# Redesigning a minibinder against [Ribosomal protein bS18]-alanine N-acetyltransferase

The target is [Ribosomal protein bS18]-alanine N-acetyltransferase from Enterococcus, and the binder is a 75-residue minibinder.

Target sequence: MIKDKNNFTTDILSEILFQIADVSYPNGSPWSKVQWETDLELPHSFYFIDEQADKVVGFLACHLVVDEIEIMQVAVHPAQQKQGIAQQLLEQLASFAREKAAASIFLEVRESNQAAKKAYQKSGFEAIGVRKKYYHAPVEDAIIMLKKVR

Starting binder sequence: MQLEHKLKVLKILMRKLYLAEDEEEKQYYRDIIKEYLSEVLGISEEDIEKLEPYFNSGVPYLDNEIEDFLIEKAQ

In silico complex, binder last:
């Protein structure tokens, strides 16, 4: 079941999101718990939270600014990966983008992350550019991807 | 409005230029980007002239060096 950030208190949700991100990314959560709290409080942040059997198993965090959605993070708990959860979250985001009359969805992904690039391409994203040395620890280029919504 | 937010809007305008389908629409967004650099970010006319080839090219993102330059020069 997909829930939004308003179904949780910020204190509880920030801890849950931190823990899932921390175990899902090779170098741990990209944001501290405080940064998760800060993002949850932004009026332009939106969250799609997959809760199954009273446990959060994955989420998608995004920002809507003007008429563009930026995907900030997508994470699925390792124990529930390869069950189509990321694709379901991306489908929910696409529905939200249409509801909000967004023009496009934008994201950045590590050059080496072939699995994510392939998943985004399957969802209708196209690579549109490269930001050299954008990521750190380790230093790596970012592939810029965009999906037209309307 | 915070500088970070202003830069997000600039990046959105750059992507609109990238997605523009004809020369009239492209020129429209080139003009808007130039105005945005001047009126919203407070970038000097001299610096805008230096940046104009970059922005007019229609790249859909800010290079790190260009973003750092804008952060330093923004009013």
């Amino acid at each position: 079941m997909i829930k939004d950030k308003n179904n949780f208190t910020t204190d509880i949700l920030s801890e849950i999101l931190f823990q899932i991100a921390d175990v899902s990314y090779p170098n741990g959560s990209p944001w501290s718990k405080v940064q998760w709290e800060t993002d949850l409080e932004l009026p332009h942040s939106f969250y799609f939270i997959d809760e199954q059997a009273d446990k959060v198993v994955g989420f998608l965090a995004c920002h809507l600014v003007v008429d563009e959605i930026e995907i900030m993070q997508v994470a699925v708990h390792p124990a529930q990966q390869k069950q189509g959860i990321a694709q379901q979250l991306l489908e929910q985001l696409a529905s939200f983008a249409r509801e909000k009359a967004a023009a496009s969805i934008f994201l950045e992904v590590r050059e080496s992350n072939q699995a994510a690039k392939k998943a985004y391409q399957k969802s209708g994203f196209e690579a549109i550019g490269v930001r050299k040395k954008y990521y750190h620890a380790p230093v790596e280029d970012a592939i810029i991807m965009l999906k037209k919504v309307r | 409005m915070q500088l970070e937010h202003k830069l997000k809007v600039l990046k959105i305008l750059m992507r609109k230029l990238y997605l523009a389908e004809d020369e009239e629409e492209k020129q429209y967004y080139r003009d808007i980007i130039k105005e945005y650099l001047s009126e919203v970010l407070g970038i000097s006319e001299e610096d805008i002239e230096k940046l104009e080839p970059y922005f007019n090219s229609g790249v859909p993102y800010l290079d790190n060096e260009i973003e750092d330059f804008l952060i330093e020069k923004a009013q």

Nothing here was tested at the bench: the structures, and every effect on binding, are a model's predictions.

## K8L, I12N and K16N

The first candidate changed three residues on helix 1 of the binder. Lys8 formed a salt bridge with target Glu70, and Lys16 formed one with target Asp67. Between them, Ile12 lay against target Val65, Val66 and Glu68. The edits replaced one lysine with a greasy leucine, the other with a neutral asparagine, and the isoleucine with a polar asparagine.

A note on K8L, I12N and K16N: together they were predicted to weaken affinity for the target severely. The model could not place the new side chains reliably, so there are no new contacts to compare. Losing two positive charges opposite acidic residues probably hurt, but the three edits can't be separated. The parent sequence stayed as it was.

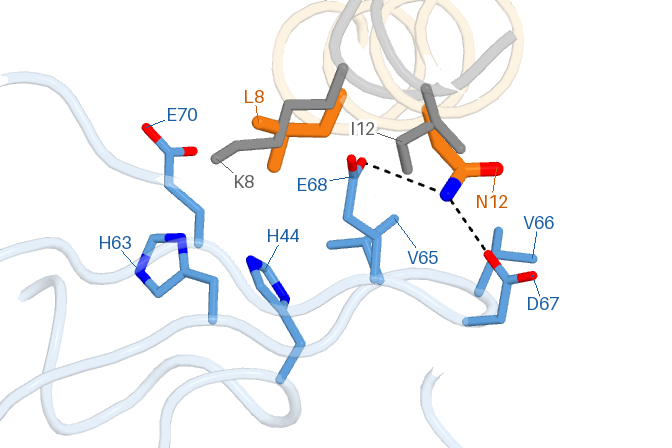
Close-up of I12N and K8L, with the old side chains in gray, the new ones in orange and target residues, including Val65, Glu68 and Glu70, in blue. In every panel, a dashed line is a polar contact in that particular model; only those that persist from model to model count as bonds in the text.

## Y61M

Tyr61 sits in the loop before helix 4. It touched target Gly129, Val130, Arg131 and Ile144, and its side chain hydrogen-bonded to the backbone of Val130. The edit put a flexible, non-aromatic methionine there.

In the Y61M variant, the interaction with the target was predicted to be preserved, at about the parent's level. Met61 kept its contacts with Gly129 and Arg131 but lost those with Val130 and Ile144, along with the hydrogen bond. Elsewhere, binder Lys8 gained a hydrogen bond to target His63. Methionine is also large and apolar, which may be why the swap was tolerated. With no gain, the edit was not kept.

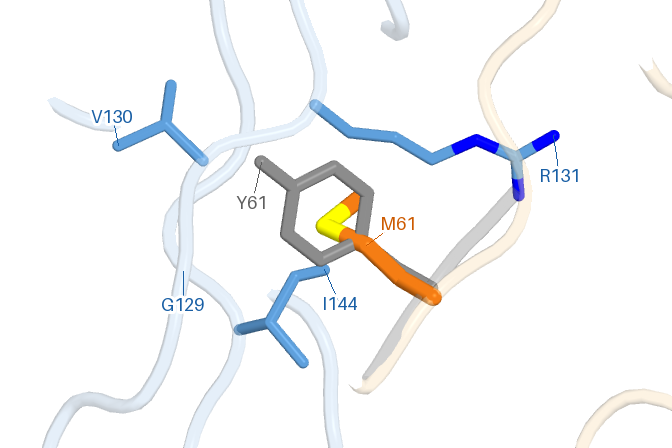
Close-up of Y61M near target residues Gly129, Val130, Arg131 and Ile144.

## H5Y

His5, near the start of helix 1, made only a glancing contact with target Val65. The edit replaced it with tyrosine, which is larger and still aromatic.

The binder with H5Y was a far stronger predicted hit than the parent sequence, and the edit was carried forward. Tyr5 rested against both His44 and Val65 of the target. Nearby, binder Met1 reached target Leu42, while Lys8 touched Val65 and hydrogen-bonded to His63. There were losses too: binder Leu19 and Glu21 let go of target Lys148, and Tyr61 moved off Val130. The likeliest reason for the gain is the larger aromatic surface at position 5.

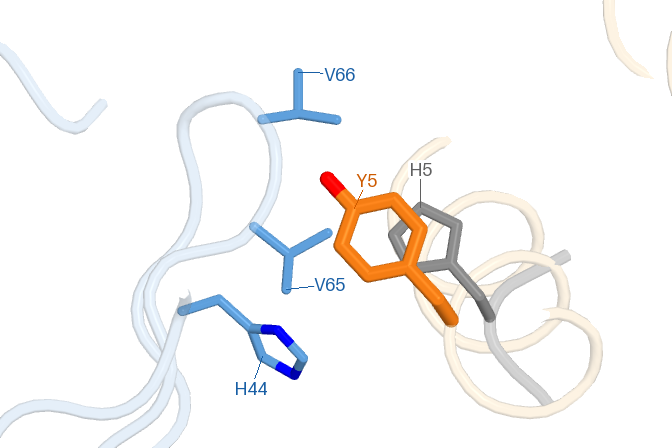
Close-up of H5Y near target residues His44, Val65 and Val66.

## I12V

The next candidate returned to position 12, where Ile12 still lay against target Val65, Val66 and Glu68. Valine is also branched and greasy, but one carbon smaller.

For mutant I12V, target binding was predicted to be enhanced, by a plain margin, and valine joined the parent sequence. Val12 held on to Val65 and Glu68 but gave up Val66. Two contacts with target Arg131 also disappeared: the salt bridge from binder Glu67 and the unfavorable proximity of binder Lys11, which has the same charge. The contact changes don't clearly account for the gain, though easing the like-charge clash may have contributed.

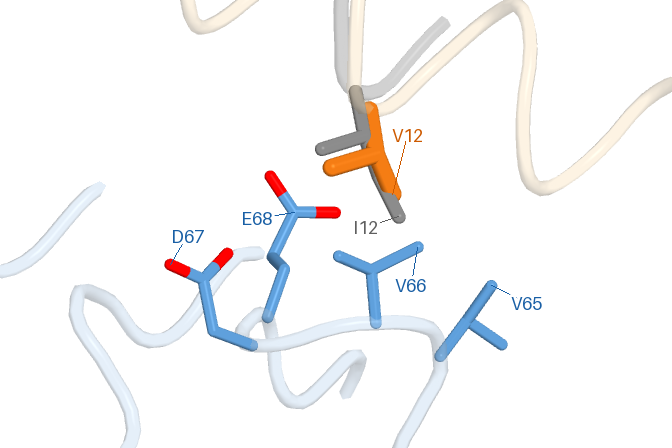
Close-up of I12V near target residues Val65, Val66, Asp67 and Glu68.

## Y18F

Tyr18, towards the end of helix 1, lay against target Ile128. Phenylalanine keeps the ring and drops only the hydroxyl.

A note on Y18F: it was predicted to leave affinity for the target much as it was. Phe18 made the same contact with Ile128. The ring appears to do the work here, with the hydroxyl adding little. The parent sequence kept its tyrosine.

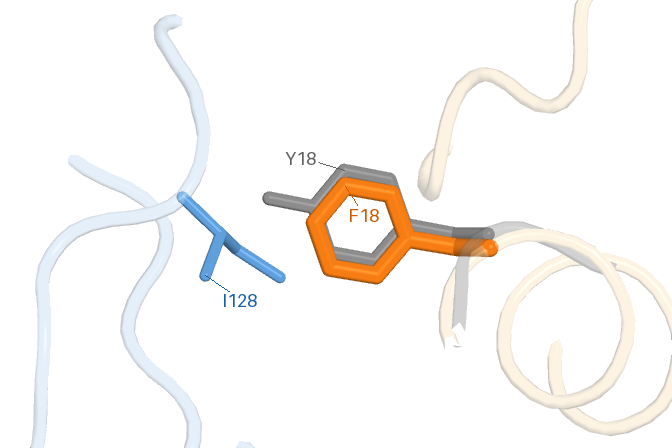
Close-up of Y18F near target residue Ile128.

## K11G, D63S and E67I

This candidate edited three binder positions at once: Lys11 on helix 1, Asp63 in the loop before helix 4, and Glu67 on helix 4. In the parent sequence of the time, Lys11 and Asp63 had no lasting contact with the target, and Glu67 only skimmed Arg131.

In the K11G, D63S and E67I variant, the interaction with the target was predicted to be preserved. Gly11 and Ser63 were as idle as the residues they replaced, and Ile67 still only grazed Arg131. Binder Leu19 regained target Lys148, and Tyr61 regained Val130, without a visible benefit. Little was at stake at these positions, which probably explains the flat result. None of the three edits was kept.

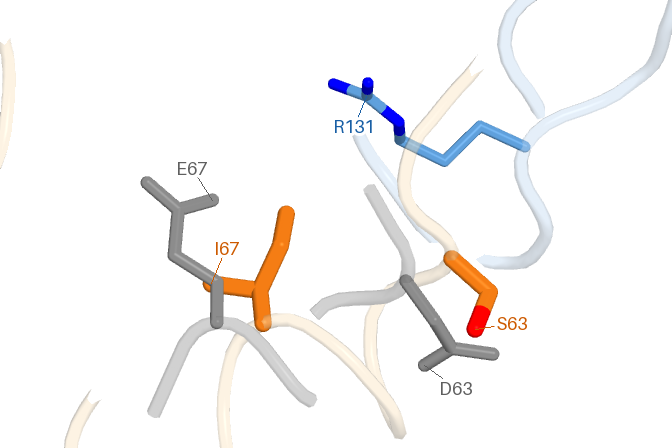
Close-up of E67I and D63S near target residue Arg131.

## K8R, Y18M and L62V

Again three binder residues changed. Lys8 now touched target His63 and Val65, hydrogen-bonded to His63 and kept its salt bridge with Glu70. Tyr18 lay against Ile128. Leu62, in the loop before helix 4, hydrogen-bonded to Arg131 through its own backbone.

The binder with K8R, Y18M and L62V was a far weaker predicted hit than the parent sequence, so it was dropped. Arg8 kept Val65 and the salt bridge with Glu70 but lost His63. Met18 still met Ile128, and Val62 kept its backbone hydrogen bond. Two unedited binder residues lost contacts, Pro60 with Ile128 and Asn64 with Arg131. These changes look too modest for so large a drop, and the trial can't say which edit was responsible.

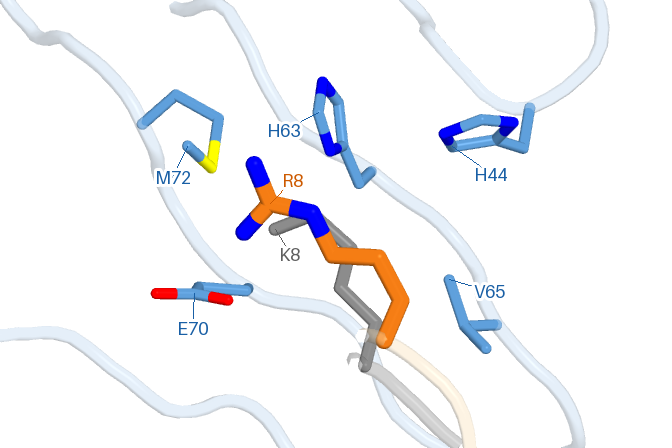
Close-up of K8R near target residues His44, His63, Val65, Glu70 and Met72.

## N64D

Asn64, on helix 4, hydrogen-bonded to target Arg131. Aspartate is almost the same size but carries a negative charge.

For mutant N64D, target binding was predicted to be preserved. Asp64 exchanged the hydrogen bond for a salt bridge with Arg131. One polar contact seems to have stood in for another, with no net gain. Asparagine stayed.

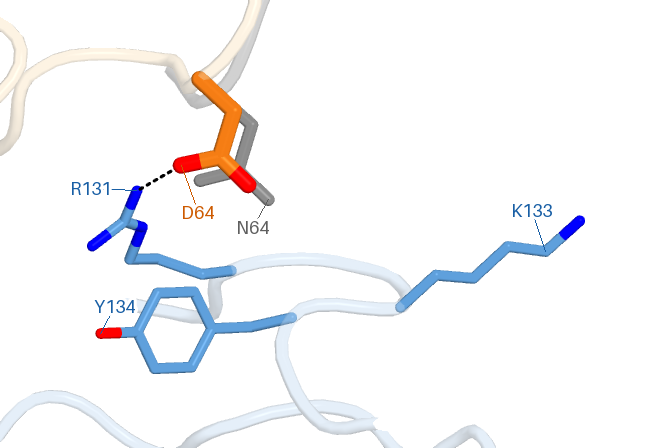
Close-up of N64D near target residues Arg131, Lys133 and Tyr134.

## K8P

This candidate tested Lys8 alone, with its contacts to target His63 and Val65 and its salt bridge with Glu70. Proline has no charge and fits poorly inside a helix.

A note on K8P: it was predicted to weaken affinity for the target severely. Pro8 still touched Val65, but both the salt bridge with Glu70 and the hydrogen bond to His63 were gone. The lost charge and a disturbed helix are both plausible causes. Lysine remained in the parent sequence.

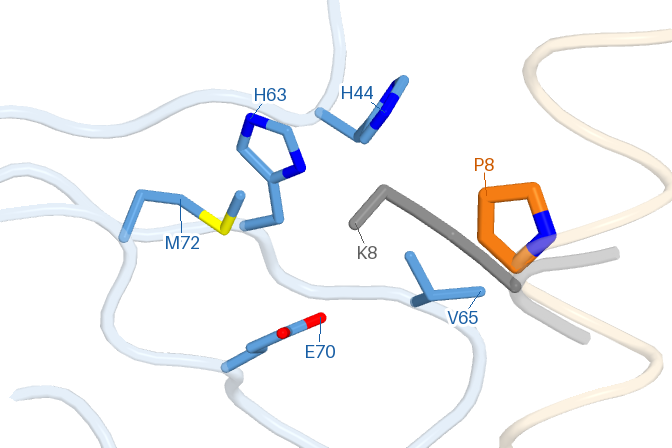
Close-up of K8P near target residues His44, His63, Val65, Glu70 and Met72.

## P60Q

Pro60, in the loop before helix 4, lay against target Ile128. Glutamine is longer, polar and more flexible.

In the P60Q variant, the interaction with the target was predicted to be weakened, by a plain margin. The side chain of Gln60 hydrogen-bonded to the backbone of Ile128, and so did that of binder Tyr18, which no longer lay against the Ile128 side chain. Binder Leu62 and Asn64 both lost their hydrogen bonds to Arg131. Polar contacts apparently did not make up for the lost apolar ones and the loosened neighbors. Proline was retained.

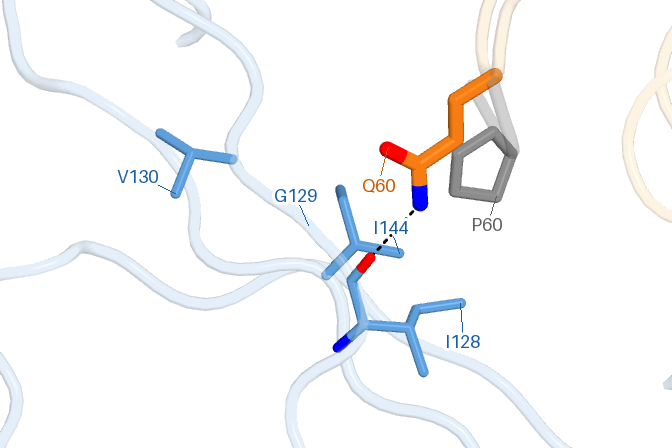
Close-up of P60Q near target residues Ile128, Gly129, Val130 and Ile144.

## R15K

Arg15, in the middle of helix 1, touched target Glu68 and Phe106 and formed a salt bridge with Glu68. Lysine keeps the positive charge on a differently shaped side chain.

The binder with R15K was a far weaker predicted hit than the parent sequence. Lys15 still met Phe106 but lost Glu68 altogether. A positive charge alone was evidently not enough; the lost salt bridge is the likely reason. The edit was rejected.

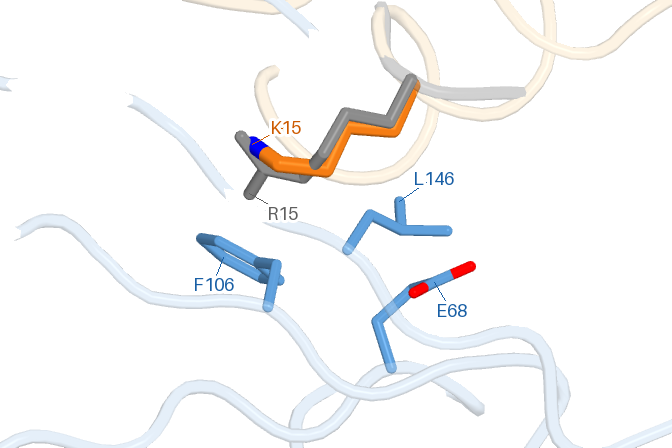
Close-up of R15K near target residues Glu68, Phe106 and Leu146.

## K11G, I32K and V59A

K11G came up again, this time with I32K on helix 2 and V59A in the loop before helix 4. None of the three original binder residues had a lasting contact with the target.

For mutant K11G, I32K and V59A, target binding was predicted to be enhanced, by a plain margin, and all three edits entered the parent sequence. The new residues did not touch the target either. Contacts shifted elsewhere: binder Tyr18 reached Leu146, Tyr61 reached Phe106 and Gly129, and Lys8 lost its hydrogen bond to His63. Any benefit was presumably indirect, and it can't be assigned to one edit.

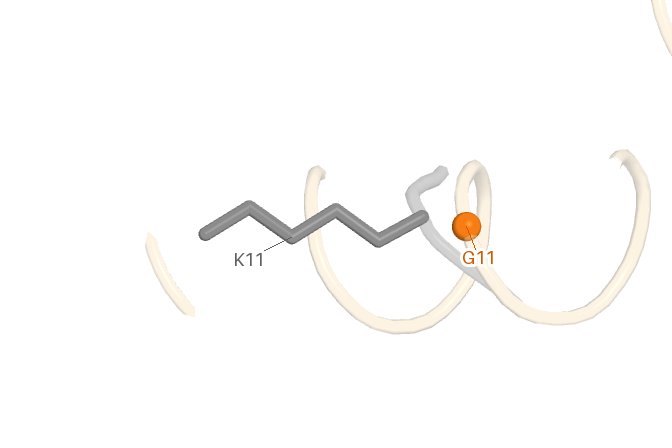
Close-up of K11G, where no target residue is close enough to be drawn.

## R15M

In the new parent sequence, Arg15 touched target Glu68, Phe106 and Leu146 and kept its salt bridge with Glu68. Methionine is long and apolar, with no charge.

A note on R15M: it was predicted to weaken affinity for the target severely. Met15 lay against Glu68, Phe106, Leu146 and also Ile128, so it was hardly short of contact. What it lacked was the charge to pair with Glu68, the probable cause of the drop. Binder Tyr18 and Leu19 also left Leu146, and Glu21 lost its salt bridge with Lys148. Arginine stayed in place.

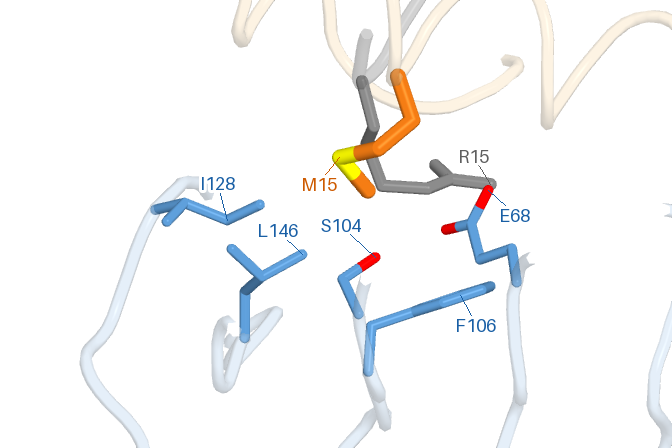
Close-up of R15M near target residues Glu68, Ser104, Phe106, Ile128 and Leu146.

## Y28E

Tyr28, on helix 2, had no lasting contact with the target. The edit exchanged its ring for a negative charge.

In the Y28E variant, the interaction with the target was predicted to be preserved. Glu28 made no lasting contact either, which fits a position away from the interface. The edit was not adopted.

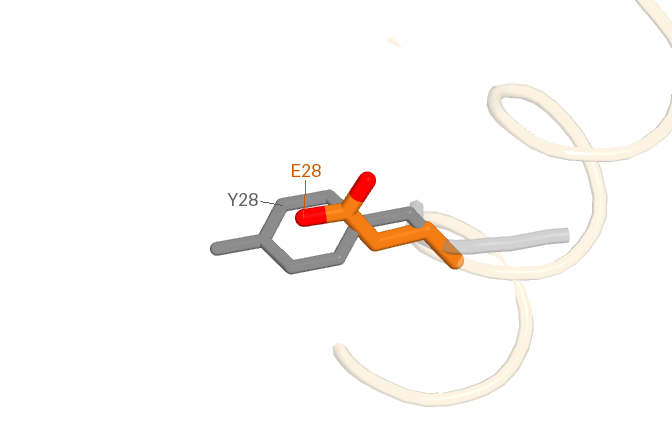
Close-up of Y28E, where no target residue is close enough to be drawn.

## R15E

The last single edit at position 15 reversed the charge, setting a glutamate where Arg15 had paired with target Glu68 and touched Phe106 and Leu146.

The binder with R15E was a far weaker predicted hit than the parent sequence. Glu15 still touched Glu68 and Leu146 but lost Phe106, and two negative charges now faced each other. That repulsion, replacing a salt bridge, is the likely reason. The parent sequence was unchanged.

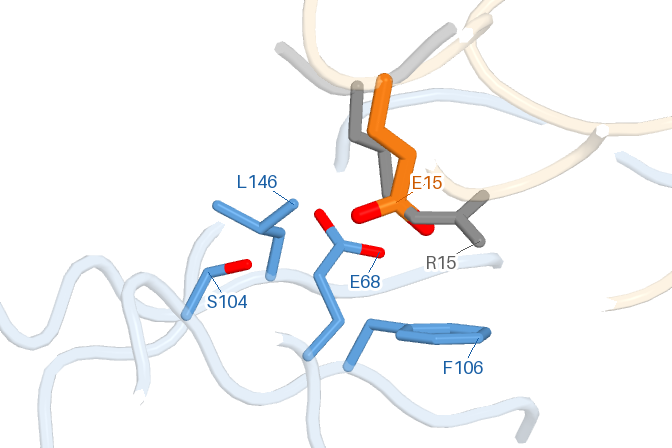
Close-up of R15E near target residues Glu68, Ser104, Phe106 and Leu146.

## V12I, K16W and E21D

The final candidate restored isoleucine at position 12, where Val12 touched target Val65 and Glu68. It also replaced Lys16, which was paired with Asp67, and Glu21, in the loop after helix 1, which was paired with Lys148.

For mutant V12I, K16W and E21D, target binding was predicted to be greatly diminished. Ile12 regained Val66, and Trp16 touched Val66 and Asp67 and hydrogen-bonded to Asp67. The shorter Asp21 lost Lys148. Two salt bridges were gone, a likely contributor, but the edits can't be judged separately. None was kept.

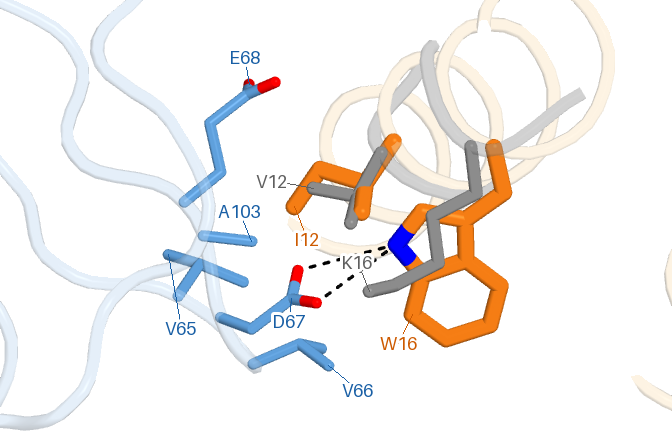
Close-up of V12I and K16W near target residues Val65, Val66, Asp67, Glu68 and Ala103.

## The final design

The best design overall was therefore the parent sequence carrying H5Y, I12V, K11G, I32K and V59A, predicted to bind far better than the starting sequence.

Final binder sequence: MQLEYKLKVLGVLMRKLYLAEDEEEKQYYRDKIKEYLSEVLGISEEDIEKLEPYFNSGAPYLDNEIEDFLIEKAQ

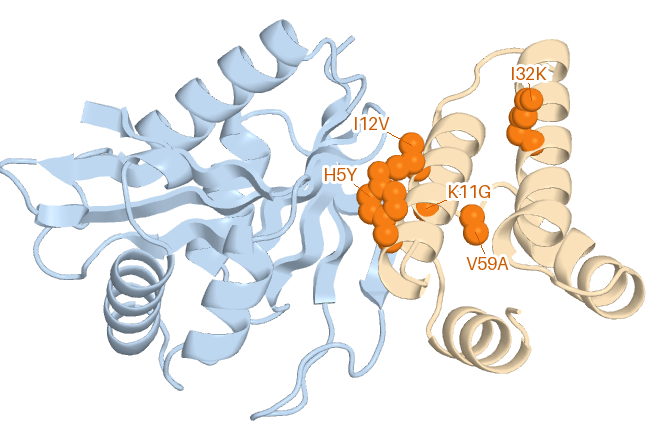
The whole final complex, with the target in pale blue, the binder in pale orange and the side chains that differ from the start as orange spheres.

## What this target wants from a binder

The predictions favor a helix that sets positive charges against the target's acidic residues Asp67, Glu68 and Glu70. Position 15 is the clearest case: arginine was favored, while lysine, methionine and glutamate each lost the salt bridge with Glu68 and fell far behind. Lysine is favored at position 8, where proline alone did great harm; leucine and arginine also appeared in poor candidates, but only alongside other edits. Lysine at 16 is a sensible choice opposite Asp67, though it was never tested alone.

Between these charges, the helix needs apolar side chains of the right size. Tyrosine at 5 was strongly favored beside His44 and Val65, and valine was preferred to isoleucine at 12. Near Ile128, an aromatic ring at 18 served with or without its hydroxyl, and proline at 60 was better than glutamine. Tyrosine at 61 made broad contact, yet methionine did about as well.

The basic residues Arg131 and Lys148 suit acidic or polar partners. Asparagine and aspartate were equivalent at 64, while the value of glutamate at 21 and 67 remains unsettled.

The things to avoid are losing or reversing the charge at 15, putting proline in the contact helix, and judging an edit by its number of contacts alone. Positions away from the interface deserve some attention too: Y28E changed little, but K11G, I32K and V59A together brought a predicted gain that their contacts don't explain.